Client: An arginine projects from a helix of my target, a RelE family toxin of a type II toxin-antitoxin system from Sphingobacteriaceae. My binder is a nanobody, and both chains are numbered sequentially.

Target: MNFEIEISEAFRKAAKSLAKKHPSFKKDLTEFLEILAEKPTSGTPLGGGLYKVRMSISSKGKGKSGGARVIICVIFKHGKILLADIYDKSDFDTVDEKRIIKNLRSEGFDI

Starting nanobody: EVQLVESGGGVVQPGGSLRLSCVASRIPLEAYNQAWYRQTPGNQRDWLATIFEFGIINYADSVKGRFTVSRDNAKNTVYLQMNSLRPEDTALYYCRDNHSGYWGQGTLVTVSS

Folding the sequences together gives this model.
Amino acid sequence: MNFEIEISEAFRKAAKSLAKKHPSFKKDLTEFLEILAEKPTSGTPLGGGLYKVRMSISSKGKGKSGGARVIICVIFKHGKILLADIYDKSDFDTVDEKRIIKNLRSEGFDI
Amino acid sequence: EVQLVESGGGVVQPGGSLRLSCVASRIPLEAYNQAWYRQTPGNQRDWLATIFEFGIINYADSVKGRFTVSRDNAKNTVYLQMNSLRPEDTALYYCRDNHSGYWGQGTLVTVSS
């Protein structure tokens, strides 16, 4: 099954910020999306259909933990992956899955 | 109001190529995501490819390597270049603005000898 990837407004805004900070970001996101489309559930389950997935940021220094984390919602019945959020791991990484789902619904996603 | 118009469909022999166009009015395509789909009678629309607002492109496995998406922001047009066409590519082809949900009317591609 081939998953269609769609982005939320929240993801879009966060990704713009990261793209300004990290020269490699567009290339890294491109590679991430190719992998994600093949293996949509390779991340850590958070409940409610949400997963936390690691993404490299190649232009960050070596030896530092991290890169980015991407929060996705996998909608198997529609063959769709919704990118809900992205953040630099070096920032605070508390994830409130109920708030993320509420925000996606307020953006009009049927989840 | 927003309008999406597909064109470029036609009859082509197996192994041939076609270039489809999707012209938008009242919406700047560069600000949003566009996707291509196709549909055969009695079936749901199949997703083919998405071009994101940053120029990142995601393809379905069934068309990867044969189809290429591009966008010309000056002409407010998204293209689907279809190469190495096969009879199973025969379908009605649609473009869609994924943010607003608008669809084009479709353009028919027939791959037949």
């Amino acid at each position: 099954m081939n998953f269609e990837i769609e982005i939320s407004e929240a993801f879009r805004k966060a990704a713009k910020s990261l793209a300004k900070k990290h020269p490699s970001f567009k290339k890294d996101l491109t590679e991430f999306l190719e992998i994600l489309a093949e293996k949509p559930t390779s991340g850590t389950p958070l409940g409610g259909g949400l997963y936390k997935v690691r993404m490299s940021i190649s232009s960050k220094g070596k030896g530092k933990s991290g890169g980015a984390r991407v929060i996705i919602c996998v909608i198997f019945k529609h063959g769709k992956i919704l990118l809900a959020d992205i953040y630099d791991k070096s920032d605070f990484d508390t994830v409130d899955e109920k708030r993320i789902i509420k925000n996606l619904r307020s953006e009009g996603f049927d989840i | 109001e927003v309008q999406l118009v597909e064109s470029g469909g036609g009859v082509v022999q197996p192994g041939g190529s076609l270039r489809l166009s999707c012209v938008a009015s009242r919406i700047p395509l560069e600000a949003y995501n566009q996707a291509w789909y196709r549909q055969t009678p009695g079936n749901q629309r199949d997703w083919l490819a998405t071009i994101f607002e940053f120029g990142i492109i995601n393809y379905a496995d069934s068309v990867k390597g044969r189809f290429t998406v591009s966008r010309d922001n000056a002409k407010n047009t998204v293209y689907l270049q279809m190469n190495s066409l096969r009879p199973e590519d025969t379908a009605l082809y649609y473009c869609r603005d994924n943010h607003s949900g608008y669809w084009g009317q479709g353009t028919l591609v027939t791959v037949s000898s």

Consultant: That arginine is Arg12, in a site spanning helices and strands. Every structure and outcome here is a computed prediction, with no laboratory measurement behind it. Each candidate is compared with the reference, the best design so far.

Client: What about E53G? The binder's Glu53, in CDR2, lies against the target's Arg12 and forms a salt bridge with it.

Consultant: The calculation disfavors it. Glycine makes no lasting contact, and the binder's Phe54 leaves the target's Lys16. Losing the charge pair is the likely cost.

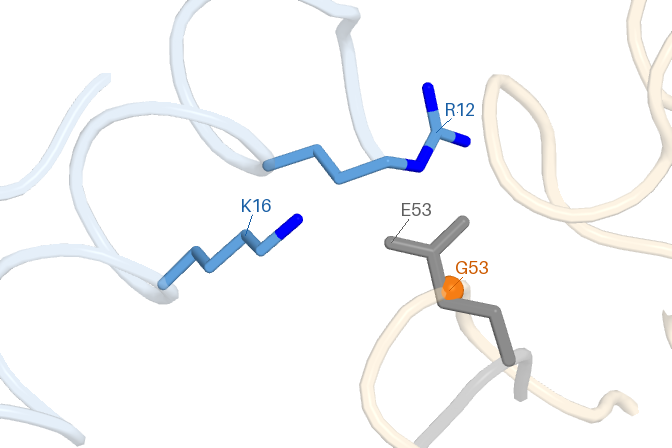
E53G near the target's Arg12 and Lys16, with the old side chain gray, the new residue orange and the target blue. Each close-up shows one of several predicted models, with close polar atoms joined by dashes; the text goes by what most predictions agree on, which may be fewer bonds.

Client: And I56N+N58G? In CDR2, Ile56 rests on the target's Leu29, Thr30 and Leu33, while Asn58 grazes its Phe3, Ile5 and Ala37.

Consultant: That scores far below the reference, with no reliable binding arrangement predicted. Polar asparagine may suit the leucines poorly, but either mutation could be responsible.

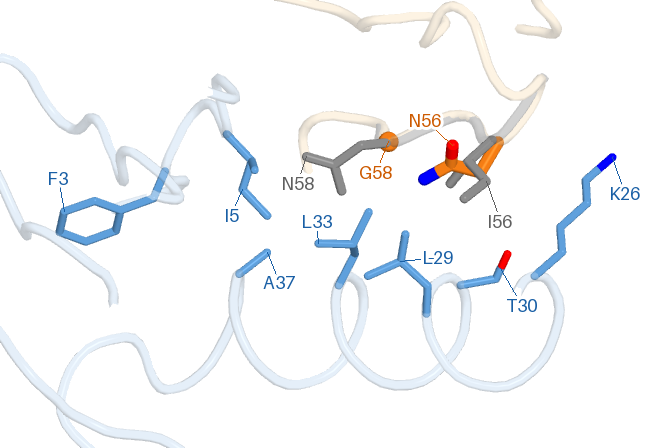
I56N+N58G laid onto the earlier pose, near the target's Phe3, Ile5, Leu29, Thr30 and Leu33.

Client: F52G? The binder's Phe52 covers the target's Ile5, Ile7 and Leu33.

Consultant: It is expected to hurt. Glycine has no stable contact, and the binder's Ile56 slips off the target's Leu29 and Thr30. The ring probably fills a hydrophobic patch between strand and helix and steadies the loop.

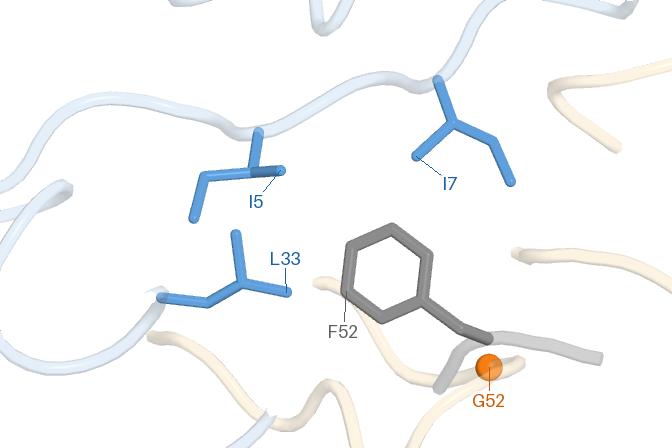
F52G beside the target's Ile5, Ile7 and Leu33.

Client: F54M? Phe54 touches the target's Lys16, and its backbone hydrogen-bonds to Lys26.

Consultant: This candidate scores below the reference. The backbone bond survives, but methionine gains nothing to replace the Lys16 contact. Its flexible chain may settle poorly here.

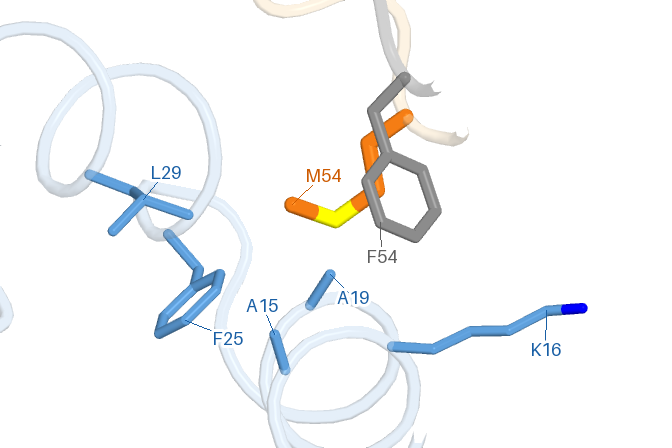
F54M among the target's Ala15, Lys16, Ala19, Phe25 and Leu29.

Client: N33A? Asn33, in CDR1, only brushes the target's Ile7.

Consultant: The calculation favors it, so it becomes the reference. Alanine has no persistent contact. The binder's Phe54 trades the target's Lys16 for Leu33, and framework Asp61 loses a backbone hydrogen bond to the target's Asn2. These shifts offer no clear explanation.

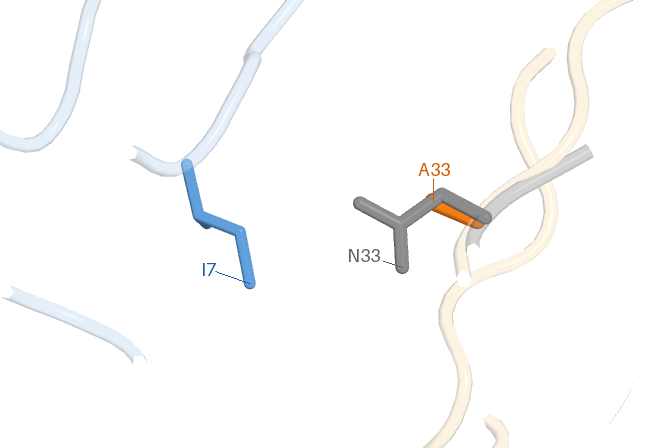
N33A next to the target's Ile7.

Client: What does E53R do? Glu53 still pairs with the target's Arg12.

Consultant: It is expected to hurt badly, and the binder can no longer be placed with confidence. Repulsion between the arginines is a plausible cause.

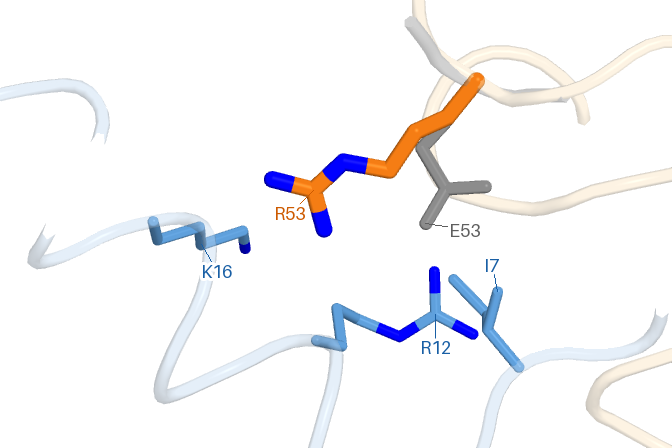
E53R laid onto the earlier pose, near the target's Ile7, Arg12 and Lys16.

Client: N98Q? Asn98, in CDR3, just reaches the target's Glu6.

Consultant: It scores above the reference and is carried forward. Glutamine lies along Glu6 and hydrogen-bonds to the backbone of the target's Ile5 and Ile7. The binder's Tyr32 also meets Arg12, though its Asn58 loses a bond to the Ile5 backbone. An extra methylene probably brings the amide within reach of the strand's edge.

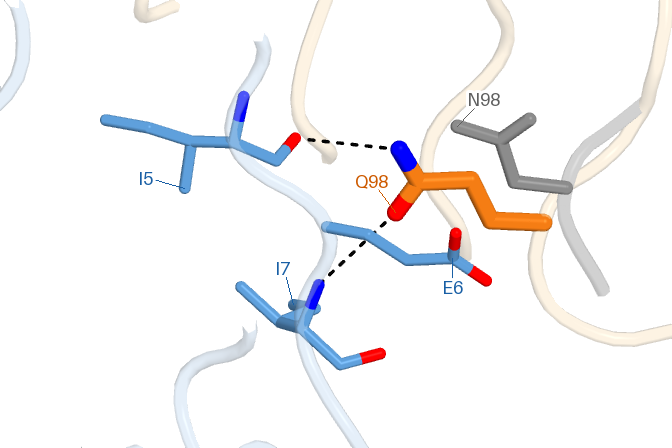
N98Q along the target's Ile5, Glu6 and Ile7.

Client: With Gln98 present, how about E53R, again replacing the salt bridge to the target's Arg12?

Consultant: It is strongly disfavored, once more without a dependable predicted complex. The added strand bonds apparently cannot offset the reversed charge.

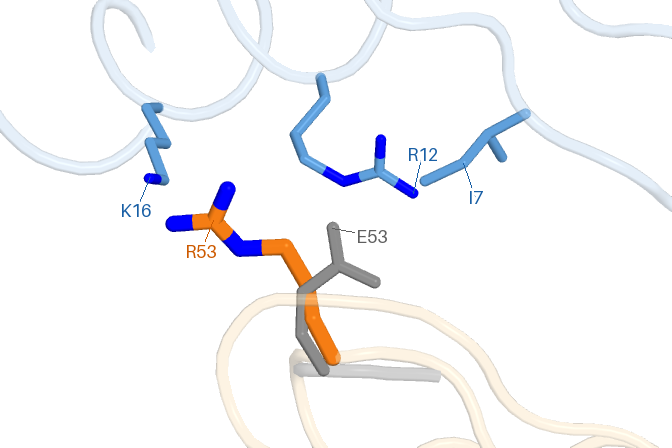
E53R laid onto the Gln98 design's pose, near the target's Ile7, Arg12 and Lys16.

Client: I56V? Ile56 now touches the target's Thr30 and Leu33.

Consultant: It scores about level with the reference, which stays. Valine keeps Thr30 and loses Leu33, while the binder's Lys64 gains a salt bridge to the target's Glu38. A smaller hydrophobic side chain seems tolerable in this setting.

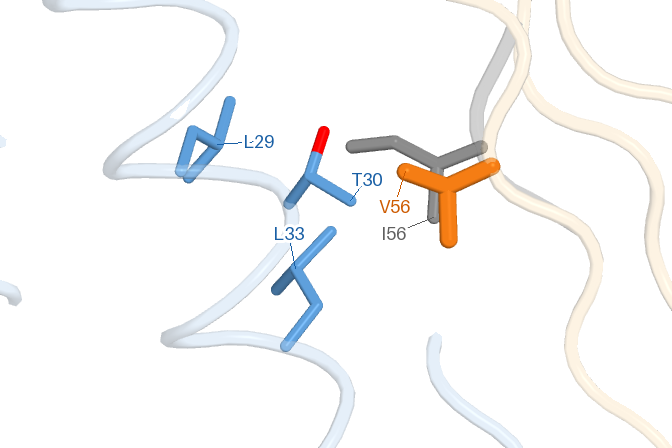
I56V facing the target's Leu29, Thr30 and Leu33.

Client: F54L+N58R? Phe54 now lies against the target's Lys26 and Leu29, with its backbone bond to Lys26. Asn58 skims the target from Asn2 through Ile5, plus Ala37.

Consultant: The pair is expected to help, and becomes the reference. Leucine keeps the backbone bond and nestles against the target's Ala19 and Phe25. Arginine hydrogen-bonds to the Phe3 backbone, stretches across Ile5 and Leu33, and forms a salt bridge with Glu34. Some bonds to the target's Asn2 disappear. Better hydrophobic fit and the new charge pair could each contribute, and this candidate cannot separate them.

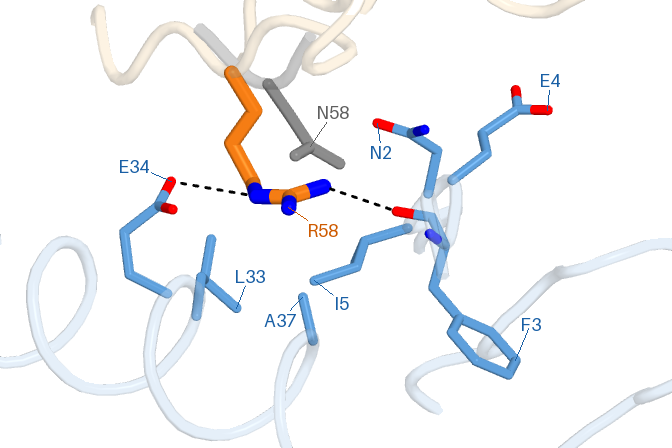
N58R, part of this pair, near the target's Phe3, Ile5, Leu33 and Glu34.

Client: L54F+I56V? Leu54 sits against the target's Ala19 and Phe25, and Ile56 against its Lys26, Leu29 and Thr30.

Consultant: That is disfavored. Phenylalanine contacts Lys26, Leu29 and Leu33 instead, and valine retains only Thr30. Since valine was neutral earlier, I suspect the loss of leucine's fit, but the background differs and both positions change.

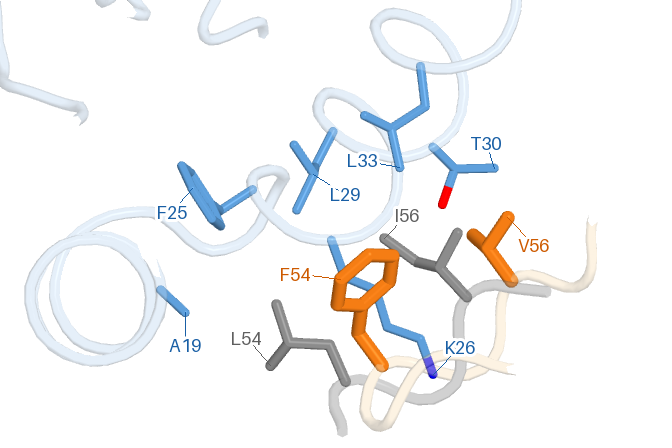
L54F+I56V with the target's Ala19, Phe25, Lys26, Leu29, Thr30 and Leu33.

Client: T50H? Thr50, in CDR2, makes only glancing contact with the target's Glu4 and Ile5.

Consultant: The calculation heavily disfavors it. Histidine presses against Glu4 and hydrogen-bonds to the Ile5 backbone. However, the binder's Leu54, Asp61 and Gln98 lose, respectively, the Ala19 contact and the bonds to Asn2 and Ile7. The bulkier ring may push the surfaces out of register.

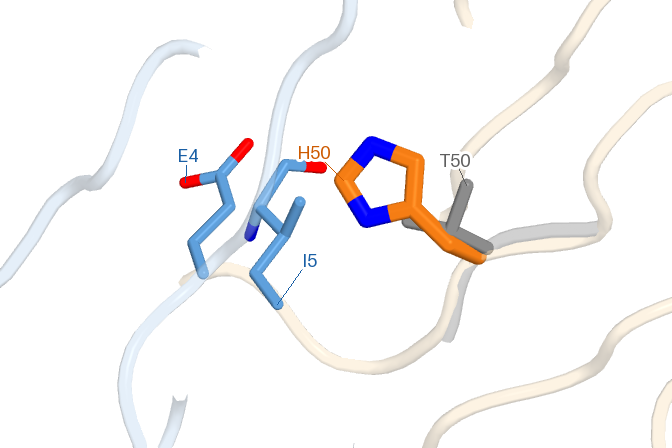
T50H beside the target's Glu4 and Ile5.

Client: Y32R+R58K? Tyr32 leans on the target's Arg12, and Arg58 links its Phe3, Ile5, Leu33 and Glu34.

Consultant: This falls far below the reference, and its placement is uncertain. The new arginine might repel Arg12, while lysine keeps the charge but lacks arginine's broad hydrogen-bonding group. Neither can be singled out.

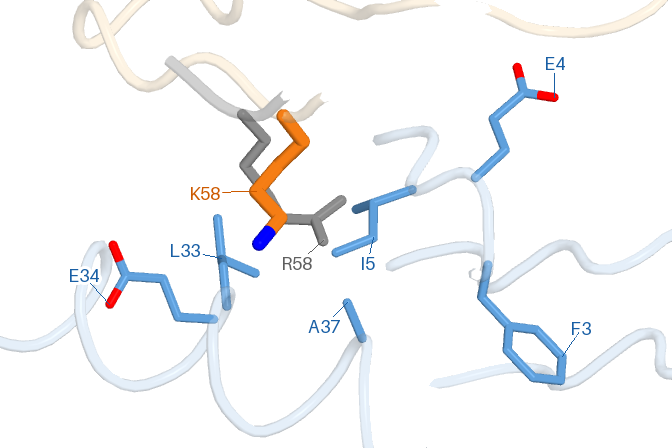
R58K, part of this pair, near the target's Phe3, Ile5, Leu33 and Glu34.

Client: L54A, where leucine meets the target's Ala19 and Phe25?

Consultant: Expect it to hurt greatly, as no trustworthy complex emerges. Alanine is presumably too short to fill that hydrophobic space.

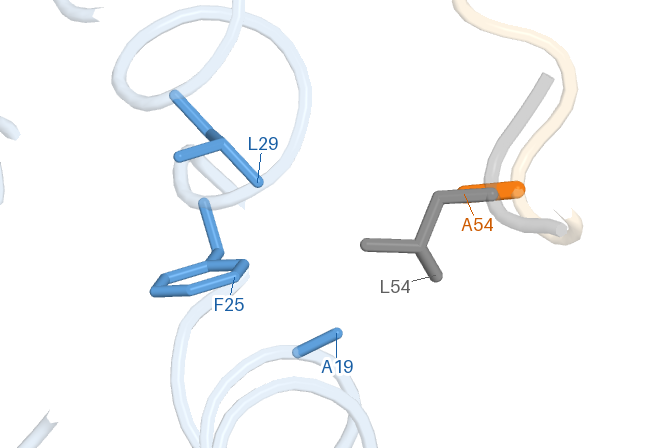
L54A laid onto the earlier pose, near the target's Ala19, Phe25 and Leu29.

Client: E53Y+H99D? Glu53 pairs with the target's Arg12, and His99, in CDR3, hydrogen-bonds to its Glu9.

Consultant: Together they are strongly disfavored, leaving the binding geometry unresolved. Tyrosine cannot make the salt bridge, and aspartate would face another acid. Either could account for it.

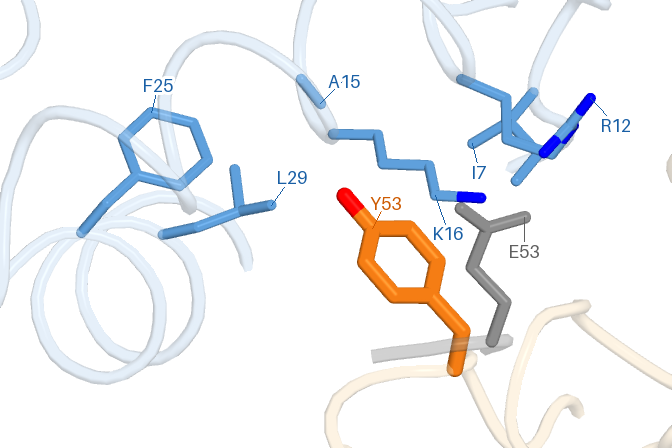
E53Y, part of this pair, near the target's Ile7, Arg12, Lys16 and Phe25.

Client: I56E? Ile56 still contacts the target's Lys26, Leu29 and Thr30.

Consultant: It scores far lower, with no convincing fit predicted. Despite the nearby lysine, burying a carboxylate against Leu29 is probably costly. That agrees with valine being tolerated and the asparagine candidate faring poorly.

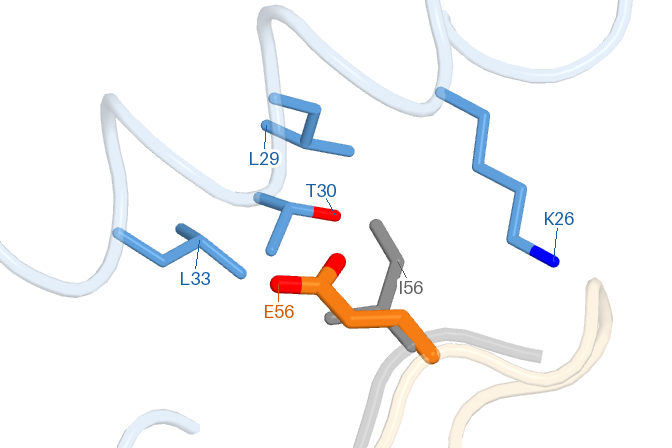
I56E laid onto the earlier pose, near the target's Lys26, Leu29, Thr30 and Leu33.

Client: A31L+G55L? Ala31, in CDR1, hardly reaches the target's Arg12, and Gly55, in CDR2, hardly reaches its Lys26.

Consultant: The pair is expected to hurt substantially. Both leucines remain just as marginal, so contacts do not explain it. The CDR2 turn may need glycine's flexibility, but that is conjecture.

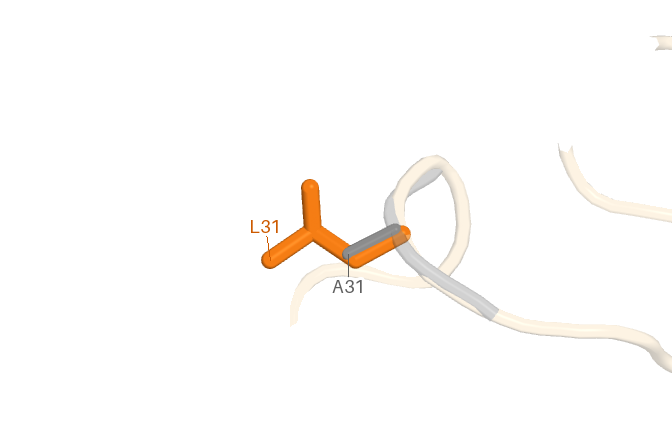
A31L, part of this pair, with no target residue close enough to draw.

Client: Which design comes out best overall?

Consultant: The one carrying N33A+F54L+N58R+N98Q. It scores far above the start, with a confidently predicted interface.

Final nanobody: EVQLVESGGGVVQPGGSLRLSCVASRIPLEAYAQAWYRQTPGNQRDWLATIFELGIIRYADSVKGRFTVSRDNAKNTVYLQMNSLRPEDTALYYCRDQHSGYWGQGTLVTVSS

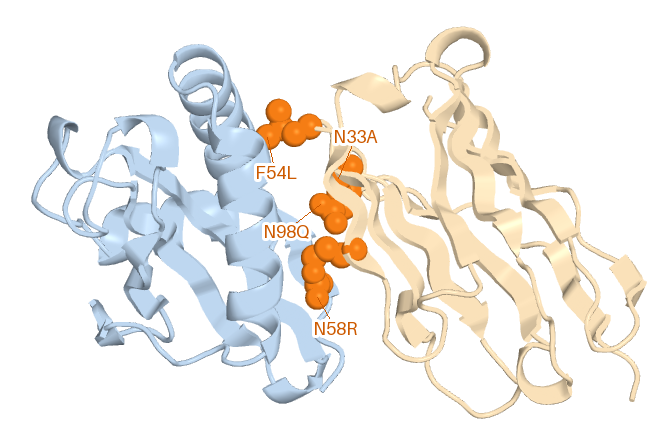
The final complex, with the target pale blue, the binder pale orange and the mutated side chains as orange spheres.

Client: So what does this target want from a binder?

Consultant: The predictions favor a CDR2 with an acid at 53 facing the target's Arg12, surrounded by well-fitted hydrophobic residues. Phe52 covers the target's Ile5, Ile7 and Leu33, Leu54 meets Ala19 and Phe25, and Ile56 rests on Leu29 and Thr30. The binder's Gln98 reaches the strand backbone, and alanine is preferred to asparagine at 33. Its Arg58 pairs with the target's Glu34, though that benefit is never isolated. Framework Tyr37 and Trp47 contact the target's Glu4, and CDR3's Arg96 pairs with Glu6, but these positions go untested.

The calculations argue against removing or reversing the charge at 53, shrinking 52 or 54 drastically, putting an acid at 56, or crowding 50 with histidine.